Substitutions in an antibody Fv against a host attachment protein

The target is a host attachment protein from Pseudomonadota, possibly a single domain of it: MKTTWIVVAESARARIFARSGSKGKLREITDLAHPESRLHDRELTSDLPGRTSDSHGRRHSMEQASDPHEHEADTFAVEVARCIDRGQREGGFDSLVLMAPPKFLGQLRTELSDSARGALVAELDKNLVEVDKKTLERHLSALLQ

The starting Fv, with each chain numbered sequentially: VH: QVQLQESGPGLVAPSQSLSITCTVSGFSDTGYRDNWVRQPPGKGLEWLGMIRYDGKTNYNSALKSRLSISKDNSKSQVFLKMNSLHTDDTARYYCARAQYFYLDYWGQGTTLTVSS VL: DIVLTQSPASLSASVGETVTITCRASGNLQNELAWYQQKQGKSPQLLVYYGSNLADGVPSRFSGSGSGTQYSLKINSLQPDDFGSYYCQHIDGFILTFGGGTKLEIK

The two are predicted to dock like this:
Amino acid sequence: MKTTWIVVAESARARIFARSGSKGKLREITDLAHPESRLHDRELTSDLPGRTSDSHGRRHSMEQASDPHEHEADTFAVEVARCIDRGQREGGFDSLVLMAPPKFLGQLRTELSDSARGALVAELDKNLVEVDKKTLERHLSALLQ
Amino acid sequence: QVQLQESGPGLVAPSQSLSITCTVSGFSDTGYRDNWVRQPPGKGLEWLGMIRYDGKTNYNSALKSRLSISKDNSKSQVFLKMNSLHTDDTARYYCARAQYFYLDYWGQGTTLTVSS
Amino acid sequence: DIVLTQSPASLSASVGETVTITCRASGNLQNELAWYQQKQGKSPQLLVYYGSNLADGVPSRFSGSGSGTQYSLKINSLQPDDFGSYYCQHIDGFILTFGGGTKLEIK
Repeated sequence: MKTTWIVVAESARARIFARSGSKGKLREITDLAHPESRLHDRELTSDLPGRTSDSHGRRHSMEQASDPHEHEADTFAVEVARCIDRGQREGGFDSLVLMAPPKFLGQLRTELSDSARGALVAELDKNLVEVDKKTLERHLSALLQ
Repeated sequence: QVQLQESGPGLVAPSQSLSITCTVSGFSDTGYRDNWVRQPPGKGLEWLGMIRYDGKTNYNSALKSRLSISKDNSKSQVFLKMNSLHTDDTARYYCARAQYFYLDYWGQGTTLTVSS
Repeated sequence: DIVLTQSPASLSASVGETVTITCRASGNLQNELAWYQQKQGKSPQLLVYYGSNLADGVPSRFSGSGSGTQYSLKINSLQPDDFGSYYCQHIDGFILTFGGGTKLEIK
């Protein structure tokens, strides 16, 4: 029987669900949190009014040199990818679905192993971390039809 | 190095409450799930409950009415509270962390004796 | 709730023997089954996960197998350090269930 993992993530939280076969219900099997991604985002937003006045020139510099929000999101993507890769090596899934905002989705894809990336059958570029299982099952059905 | 260390009162009278603290060190900033497991003398392991980084909990249904698990993320501490203690609650109490799926890390455990 | 029944509850064996411990479930576990080893006076340690995968540092003489409702832990060529208790464990979402344990003693 084939097992599919559905990873629903954004820069500060990830939830992983399993489904056996094509008709199984979603079962949440683990989650990860990285609230530093949100705290740094708040701190940057709190400071940005003064920095926003310079943003057209300094934005390139700030993004390249020291974006703590992006750094923490990158760190979390590594941890989520490690979780997925451990599951792949351990035979926990045959197929992988990723659901995340576009930027985090790209970071996650980059951090996945070749083997785990090879199991990827679908992506959805939405932040669905806070939605319930029935809503996720509806999205999954629409995505895989 | 990753460490989990339990500390508790050792001896408590029946009908009183237990509080045990698990201090976690050596992990990254990523939040994981922390679990409480107990083992009565000469008996097997019994899962009590767990807490996620965001504070959501799940409990052993047989014990749920007496259990409360909480945490202080700023101190990397997890707390077990158990009310209305019986002599049957005498056991070694472990905290254990599920890094991804299974209990990868265990503390050394602390013994609770419930006696008059 | 899933119920895990381990057998035997107790087992005596000599160094060099091969033993098998079983864990039977009341429902399909879909390979979400772990084994833990607890040496006397020590904390449990993860030994096998997802039915058959060895945790880091676990010798290859240990092997897990099974599917559905029936799982086994096999220990080839017992060493003195292998004596202790063994527990199977299932996780269903965030709810954990342990088997009753198997005590492996020196004959």

All structures and binding effects described here are computed predictions, not measurements.

The first candidate carries light-chain Asp92→Glu in CDR-L3, where the aspartate only grazes the target's Arg27. In the prediction, this substitution seems to diminish affinity. No reliable pose emerges for the variant, so its contacts cannot explain why a longer side chain with the same charge does less well. The starting design remains the parent, the design on which the next candidate is built.

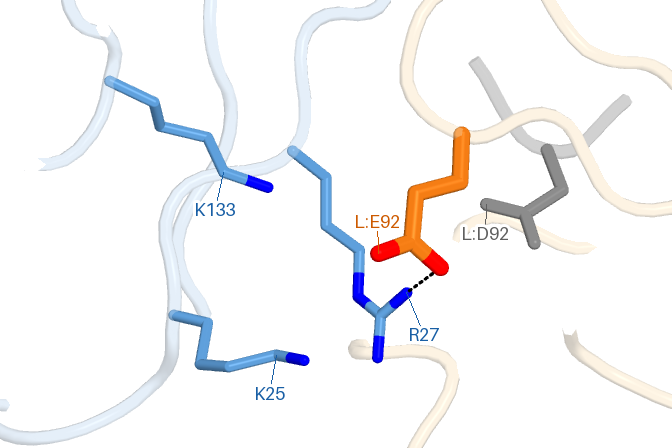
Light-chain Asp92→Glu with target Lys25, Arg27 and Lys133, showing the old side chain in gray, the new one in orange and target residues in blue. Dashes in these pictures mark polar contacts in a single prediction; the description keeps to bonds found in a majority of the models.

The next candidate combines light-chain Glu32→Gln and Tyr49→Lys. Glu32, in CDR-L1, forms a salt bridge with target Arg27, while the framework residue Tyr49 rests against target Glu90. In this variant, predicted recognition of the target is far better, and it becomes the parent. Gln32 only brushes target Ala18, Arg27 and Ile29, but Lys49 keeps the packing against Glu90 and adds a salt bridge to it. The pose also shifts: heavy-chain Asp29 leaves the like-charged target Glu36, and heavy-chain Gln99 gains contacts with target Thr30 and Cys83. The new charge pair is a plausible contributor, although neither substitution can be credited alone.

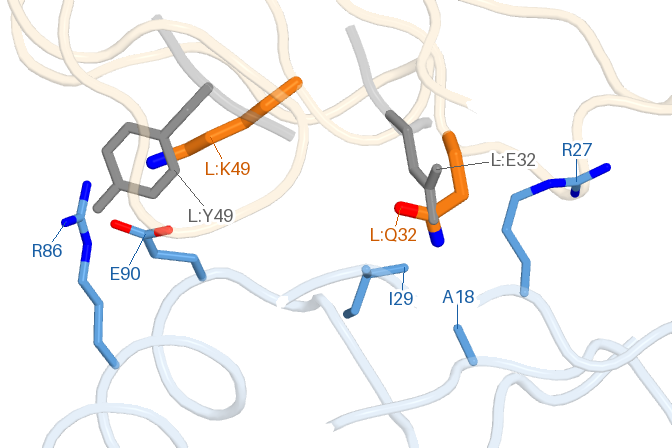
Light-chain Tyr49→Lys and Glu32→Gln with target Ala18, Arg27, Ile29, Arg86 and Glu90.

Light-chain Tyr50→Ala alters a CDR-L2 residue that lies against target Gly92. The alanine form is predicted to perform worse than the parent and is set aside. Ala50 has no stable contact with the target. Glycine lacks a side chain and leaves its backbone exposed, so a broad ring can probably cover a surface that a methyl group cannot reach.

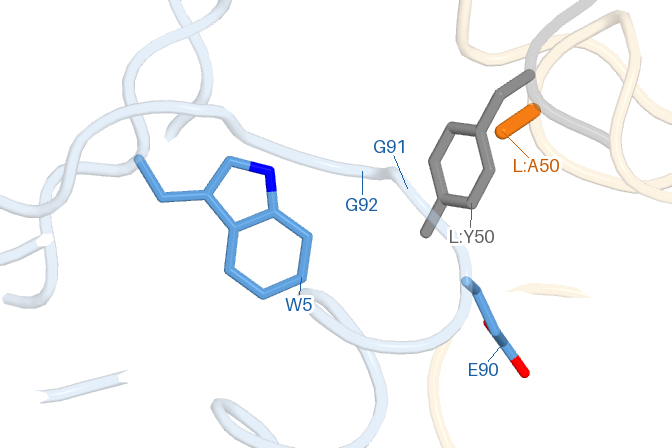
Light-chain Tyr50→Ala with target Trp5, Glu90, Gly91 and Gly92.

Heavy-chain Tyr100→Phe removes a hydroxyl in CDR-H3. The tyrosine packs against target Trp5, Cys83 and Arg86 and hydrogen-bonds to the backbone of Cys83 and Gly87. The substitution seems to enhance modelled affinity and is carried forward. Phe100 gives up the hydrogen bonds, retains the packing and extends it to target Thr30 and Gly87. This patch between strand and helix likely rewards a snug nonpolar ring more than a hydroxyl, which must shed water to enter.

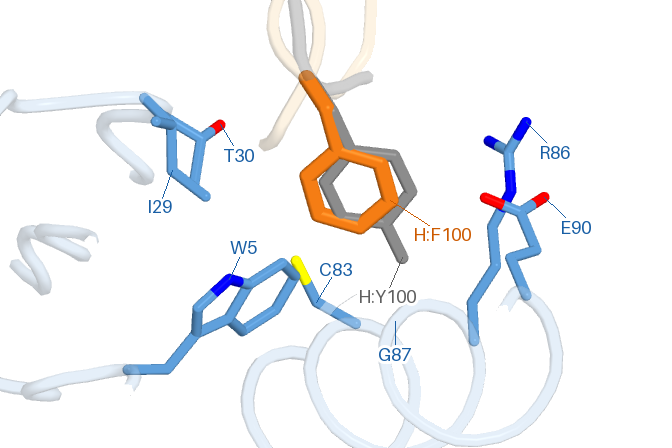
Heavy-chain Tyr100→Phe with target Trp5, Thr30, Cys83, Arg86 and Gly87.

Heavy-chain Lys56→Asn comes together with light-chain Lys49→Tyr. Lys56, in CDR-H2, sits near the like-charged target Arg13, and Lys49 holds the salt bridge to target Glu90. Computed recognition is poorer in this variant, so the parent stays. Asn56 makes no lasting contact, and Tyr49 still packs against Glu90 but cannot pair with its charge. Losing that bridge may outweigh any relief of repulsion at Arg13, though the two effects are not separated.

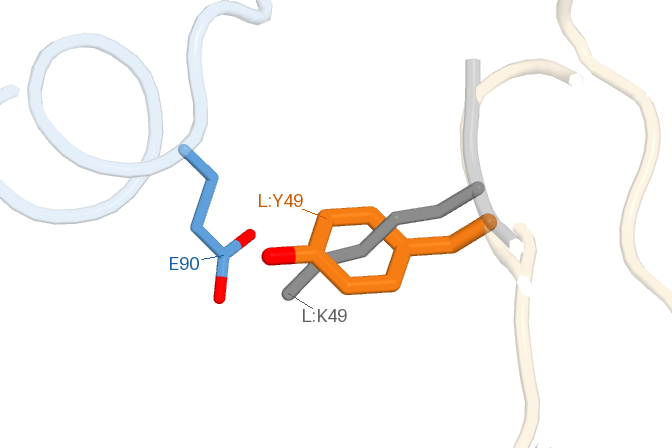
Light-chain Lys49→Tyr with target Glu90.

Another candidate pairs heavy-chain Thr30→His with light-chain Asp92→Lys. The threonine, in CDR-H1, hydrogen-bonds to target Glu79 and the backbone of Ala33; in the current parent, Asp92 forms salt bridges with target Lys25 and Arg27. This form is expected to perform far worse than the parent and is dropped. His30 hydrogen-bonds to target Glu36 and Glu79 but loses Ala33, while Lys92 hardly reaches Arg27. Reversing a charge beside basic residues is the likelier cause, but the histidine may share the blame.

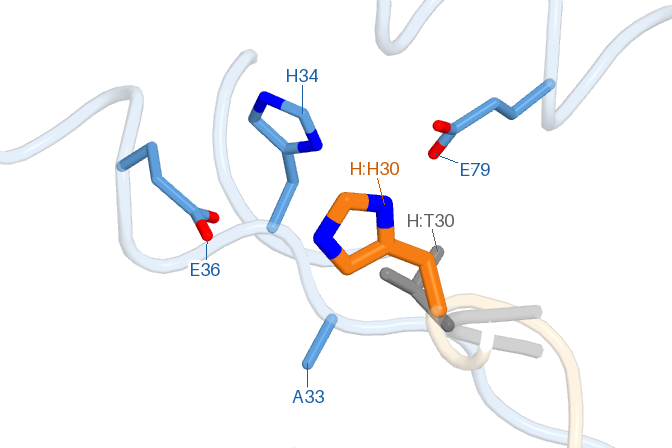
Heavy-chain Thr30→His with target Ala33, His34, Glu36 and Glu79.

Light-chain Ile91→Leu moves the branch point of a CDR-L3 side chain that is only faintly in contact with target Arg27. The substitution seems to enhance predicted affinity, and the variant becomes the parent. Leu91 lightly touches target Arg27, Glu28 and Ile29, and neighboring light-chain Asp92 now packs against Arg27, while heavy-chain Arg33 loses its contacts with target Thr30. Leucine's shape may help the loop settle against this strand, but such faint contacts do not fully explain the gain.

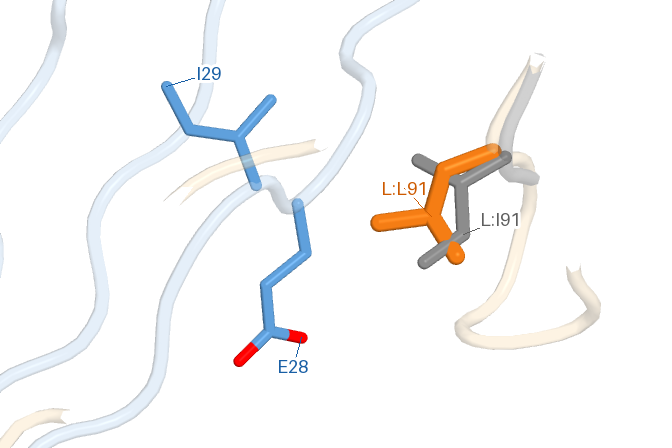
Light-chain Ile91→Leu with target Glu28 and Ile29.

Light-chain Leu91→Asp puts a charge in place of that leucine, at the edge of target Arg27, Glu28 and Ile29. In the aspartate variant, modelled recognition is far poorer, and leucine is retained. Asp91 has no steady contact, and heavy-chain Arg33 and light-chain Gln30 lose their hydrogen bonds to the target's backbone. A carboxylate is probably ill suited to a spot near acidic Glu28 and nonpolar Ile29, and it may disturb the surrounding loops.

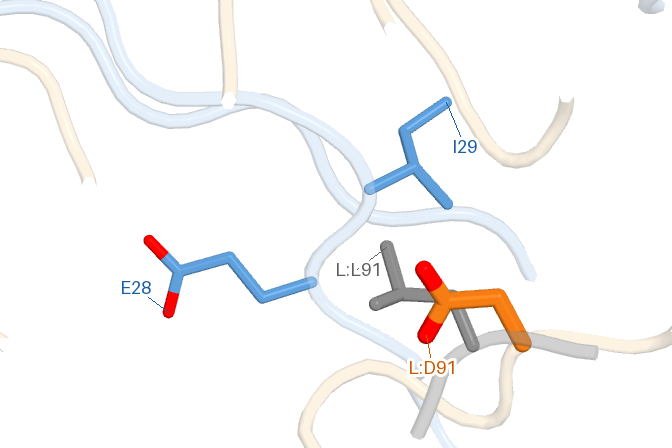
Light-chain Leu91→Asp with target Glu28 and Ile29.

Heavy-chain Arg33→Val replaces a CDR-H1 residue that hydrogen-bonds to the backbone of target Ile29. Against the target, the valine form is predicted to do worse than the parent, which is kept. Val33 makes no consistent contact, presumably because it has neither the reach of arginine nor its side-chain hydrogen-bond donors.

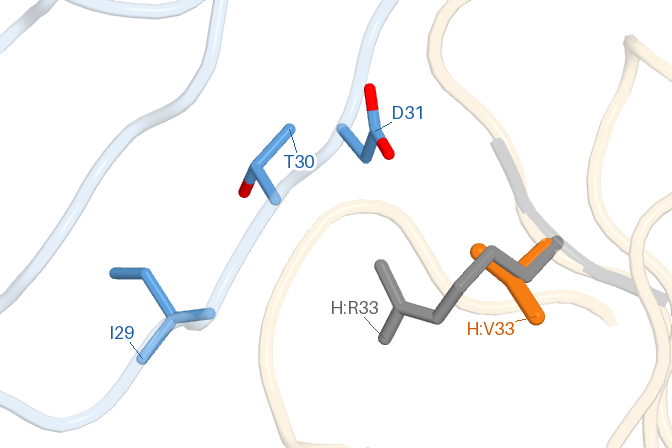
Heavy-chain Arg33→Val with target Ile29, Thr30 and Asp31.

Light-chain Asn53→Val, in CDR-L2, replaces an amide that hydrogen-bonds to the backbone of target Glu90. It seems to leave computed affinity about intact, and the parent is unchanged. Val53 just skims Glu90. The lost bond may be worth little because water can take its place, or it may be offset by new packing between light-chain Phe94 and target Asp31.

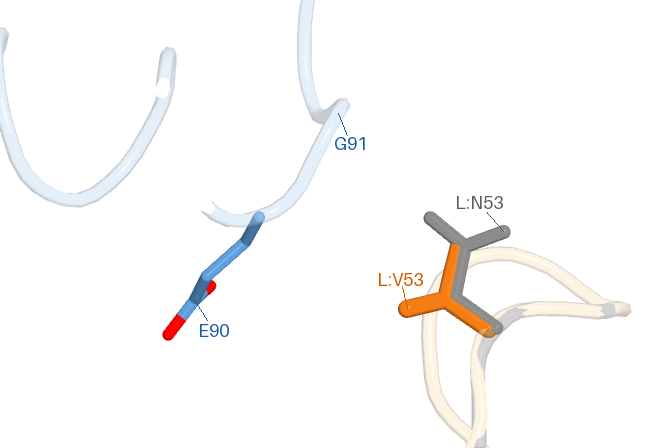
Light-chain Asn53→Val with target Glu90 and Gly91.

Heavy-chain Phe100→Met is combined with light-chain Tyr50→Val. The phenylalanine packs against target Trp5, Thr30, Cys83, Arg86 and Gly87, and the tyrosine against target Gly92. Predicted recognition is far poorer, and the variant is not kept. Met100 loses Thr30 and Gly87, while Val50 makes only glancing contact with target Glu90, Gly91 and Gly92. Both replacements are hydrophobic, which suggests that ring size and shape matter at one or both sites.

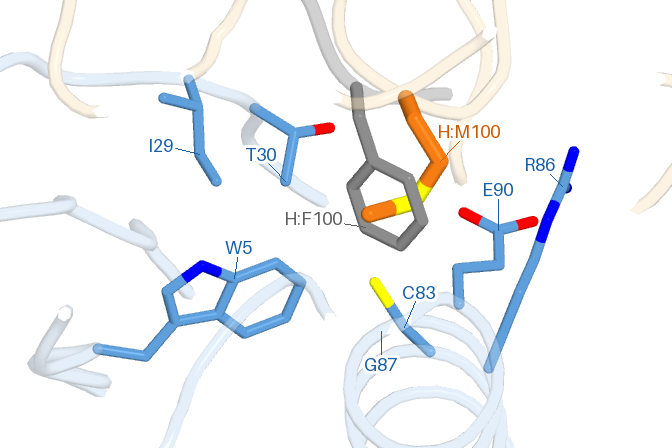
Heavy-chain Phe100→Met with target Trp5, Thr30, Cys83, Arg86 and Gly87.

Heavy-chain Gln99→Leu accompanies light-chain Tyr50→Trp. Gln99, in CDR-H3, packs against target Cys83, hydrogen-bonds to Arg86 and bonds through its own backbone to Thr30; Tyr50 covers target Gly92. In the model, this form performs on a par with the parent and does not replace it. Leu99 keeps the backbone bond and Cys83 contact, and now packs against Arg86. Trp50 keeps Gly92, reaches target Trp5 and Ile29, and hydrogen-bonds to Glu90. Meanwhile, heavy-chain Thr30 and Arg33 lose their bonds to the target's backbone, so gains and losses may cancel.

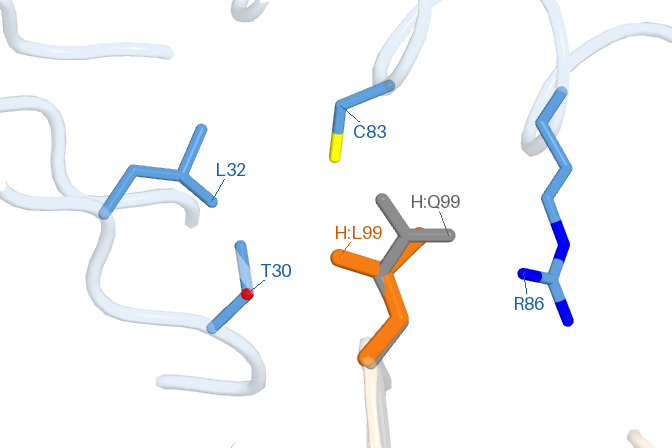
Heavy-chain Gln99→Leu with target Thr30, Leu32, Cys83 and Arg86.

Light-chain Tyr50→Ile exchanges the ring over target Gly92 for a branched aliphatic group. It seems to diminish predicted affinity, so tyrosine stays. Ile50 still packs against Gly92, but light-chain Asp92 loses its salt bridge to target Lys25, and heavy-chain Thr30 its bond to target Ala33. Merely touching the glycine appears insufficient; a flat ring may hold the wider interface in position more effectively.

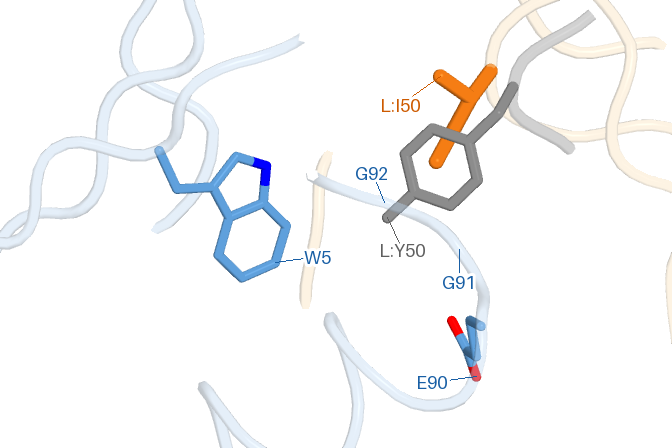
Light-chain Tyr50→Ile with target Trp5, Glu90, Gly91 and Gly92.

Heavy-chain Tyr53→Asp changes a CDR-H2 residue that leans on target Pro35. In this variant, predicted recognition is essentially intact, and the parent stands. Asp53 instead packs against target Leu32 and hydrogen-bonds to the backbone of Ala33, while heavy-chain Thr30 loses its own bond there. This looks like an even trade at a tolerant position.

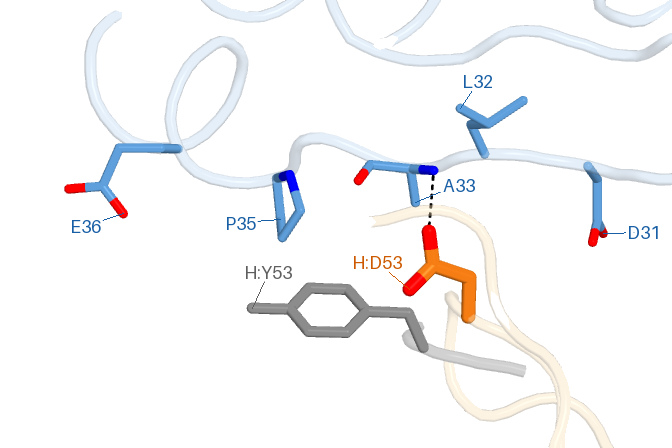
Heavy-chain Tyr53→Asp with target Asp31, Leu32, Ala33, Pro35 and Glu36.

The best design overall carries light-chain Glu32→Gln, Tyr49→Lys and Ile91→Leu, together with heavy-chain Tyr100→Phe. It is predicted to bind far better than the starting Fv, with a confidently modelled interface.

Its sequence is: VH: QVQLQESGPGLVAPSQSLSITCTVSGFSDTGYRDNWVRQPPGKGLEWLGMIRYDGKTNYNSALKSRLSISKDNSKSQVFLKMNSLHTDDTARYYCARAQFFYLDYWGQGTTLTVSS VL: DIVLTQSPASLSASVGETVTITCRASGNLQNQLAWYQQKQGKSPQLLVKYGSNLADGVPSRFSGSGSGTQYSLKINSLQPDDFGSYYCQHLDGFILTFGGGTKLEIK

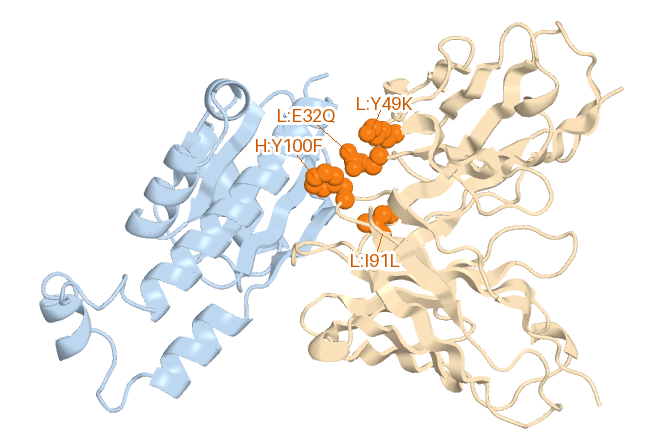
The whole final complex, with the target in pale blue, the binder in pale orange and side chains that differ from the start as orange spheres.

The predictions favor a binder that grips both the target's Arg27 to Ala33 strand and its Glu79 to Glu90 helix. They favor phenylalanine at heavy-chain 100 against target Trp5, Cys83 and Gly87, an aromatic ring at light-chain 50 over target Gly92, and nonpolar leucine at light-chain 91. For polar contacts, they favor a long hydrogen-bond donor at heavy-chain 33 for the target's Ile29 backbone. Largely on the evidence of paired substitutions, they also favor lysine at light-chain 49 facing target Glu90 and aspartate at light-chain 92 facing target Lys25 and Arg27.

Position 53 of either chain appears more forgiving. The changes to avoid, by these predictions, are a small or aliphatic residue at light-chain 50, an acid at light-chain 91, valine at heavy-chain 33, and probably a longer or positive side chain at light-chain 92 or loss of the ring at heavy-chain 100.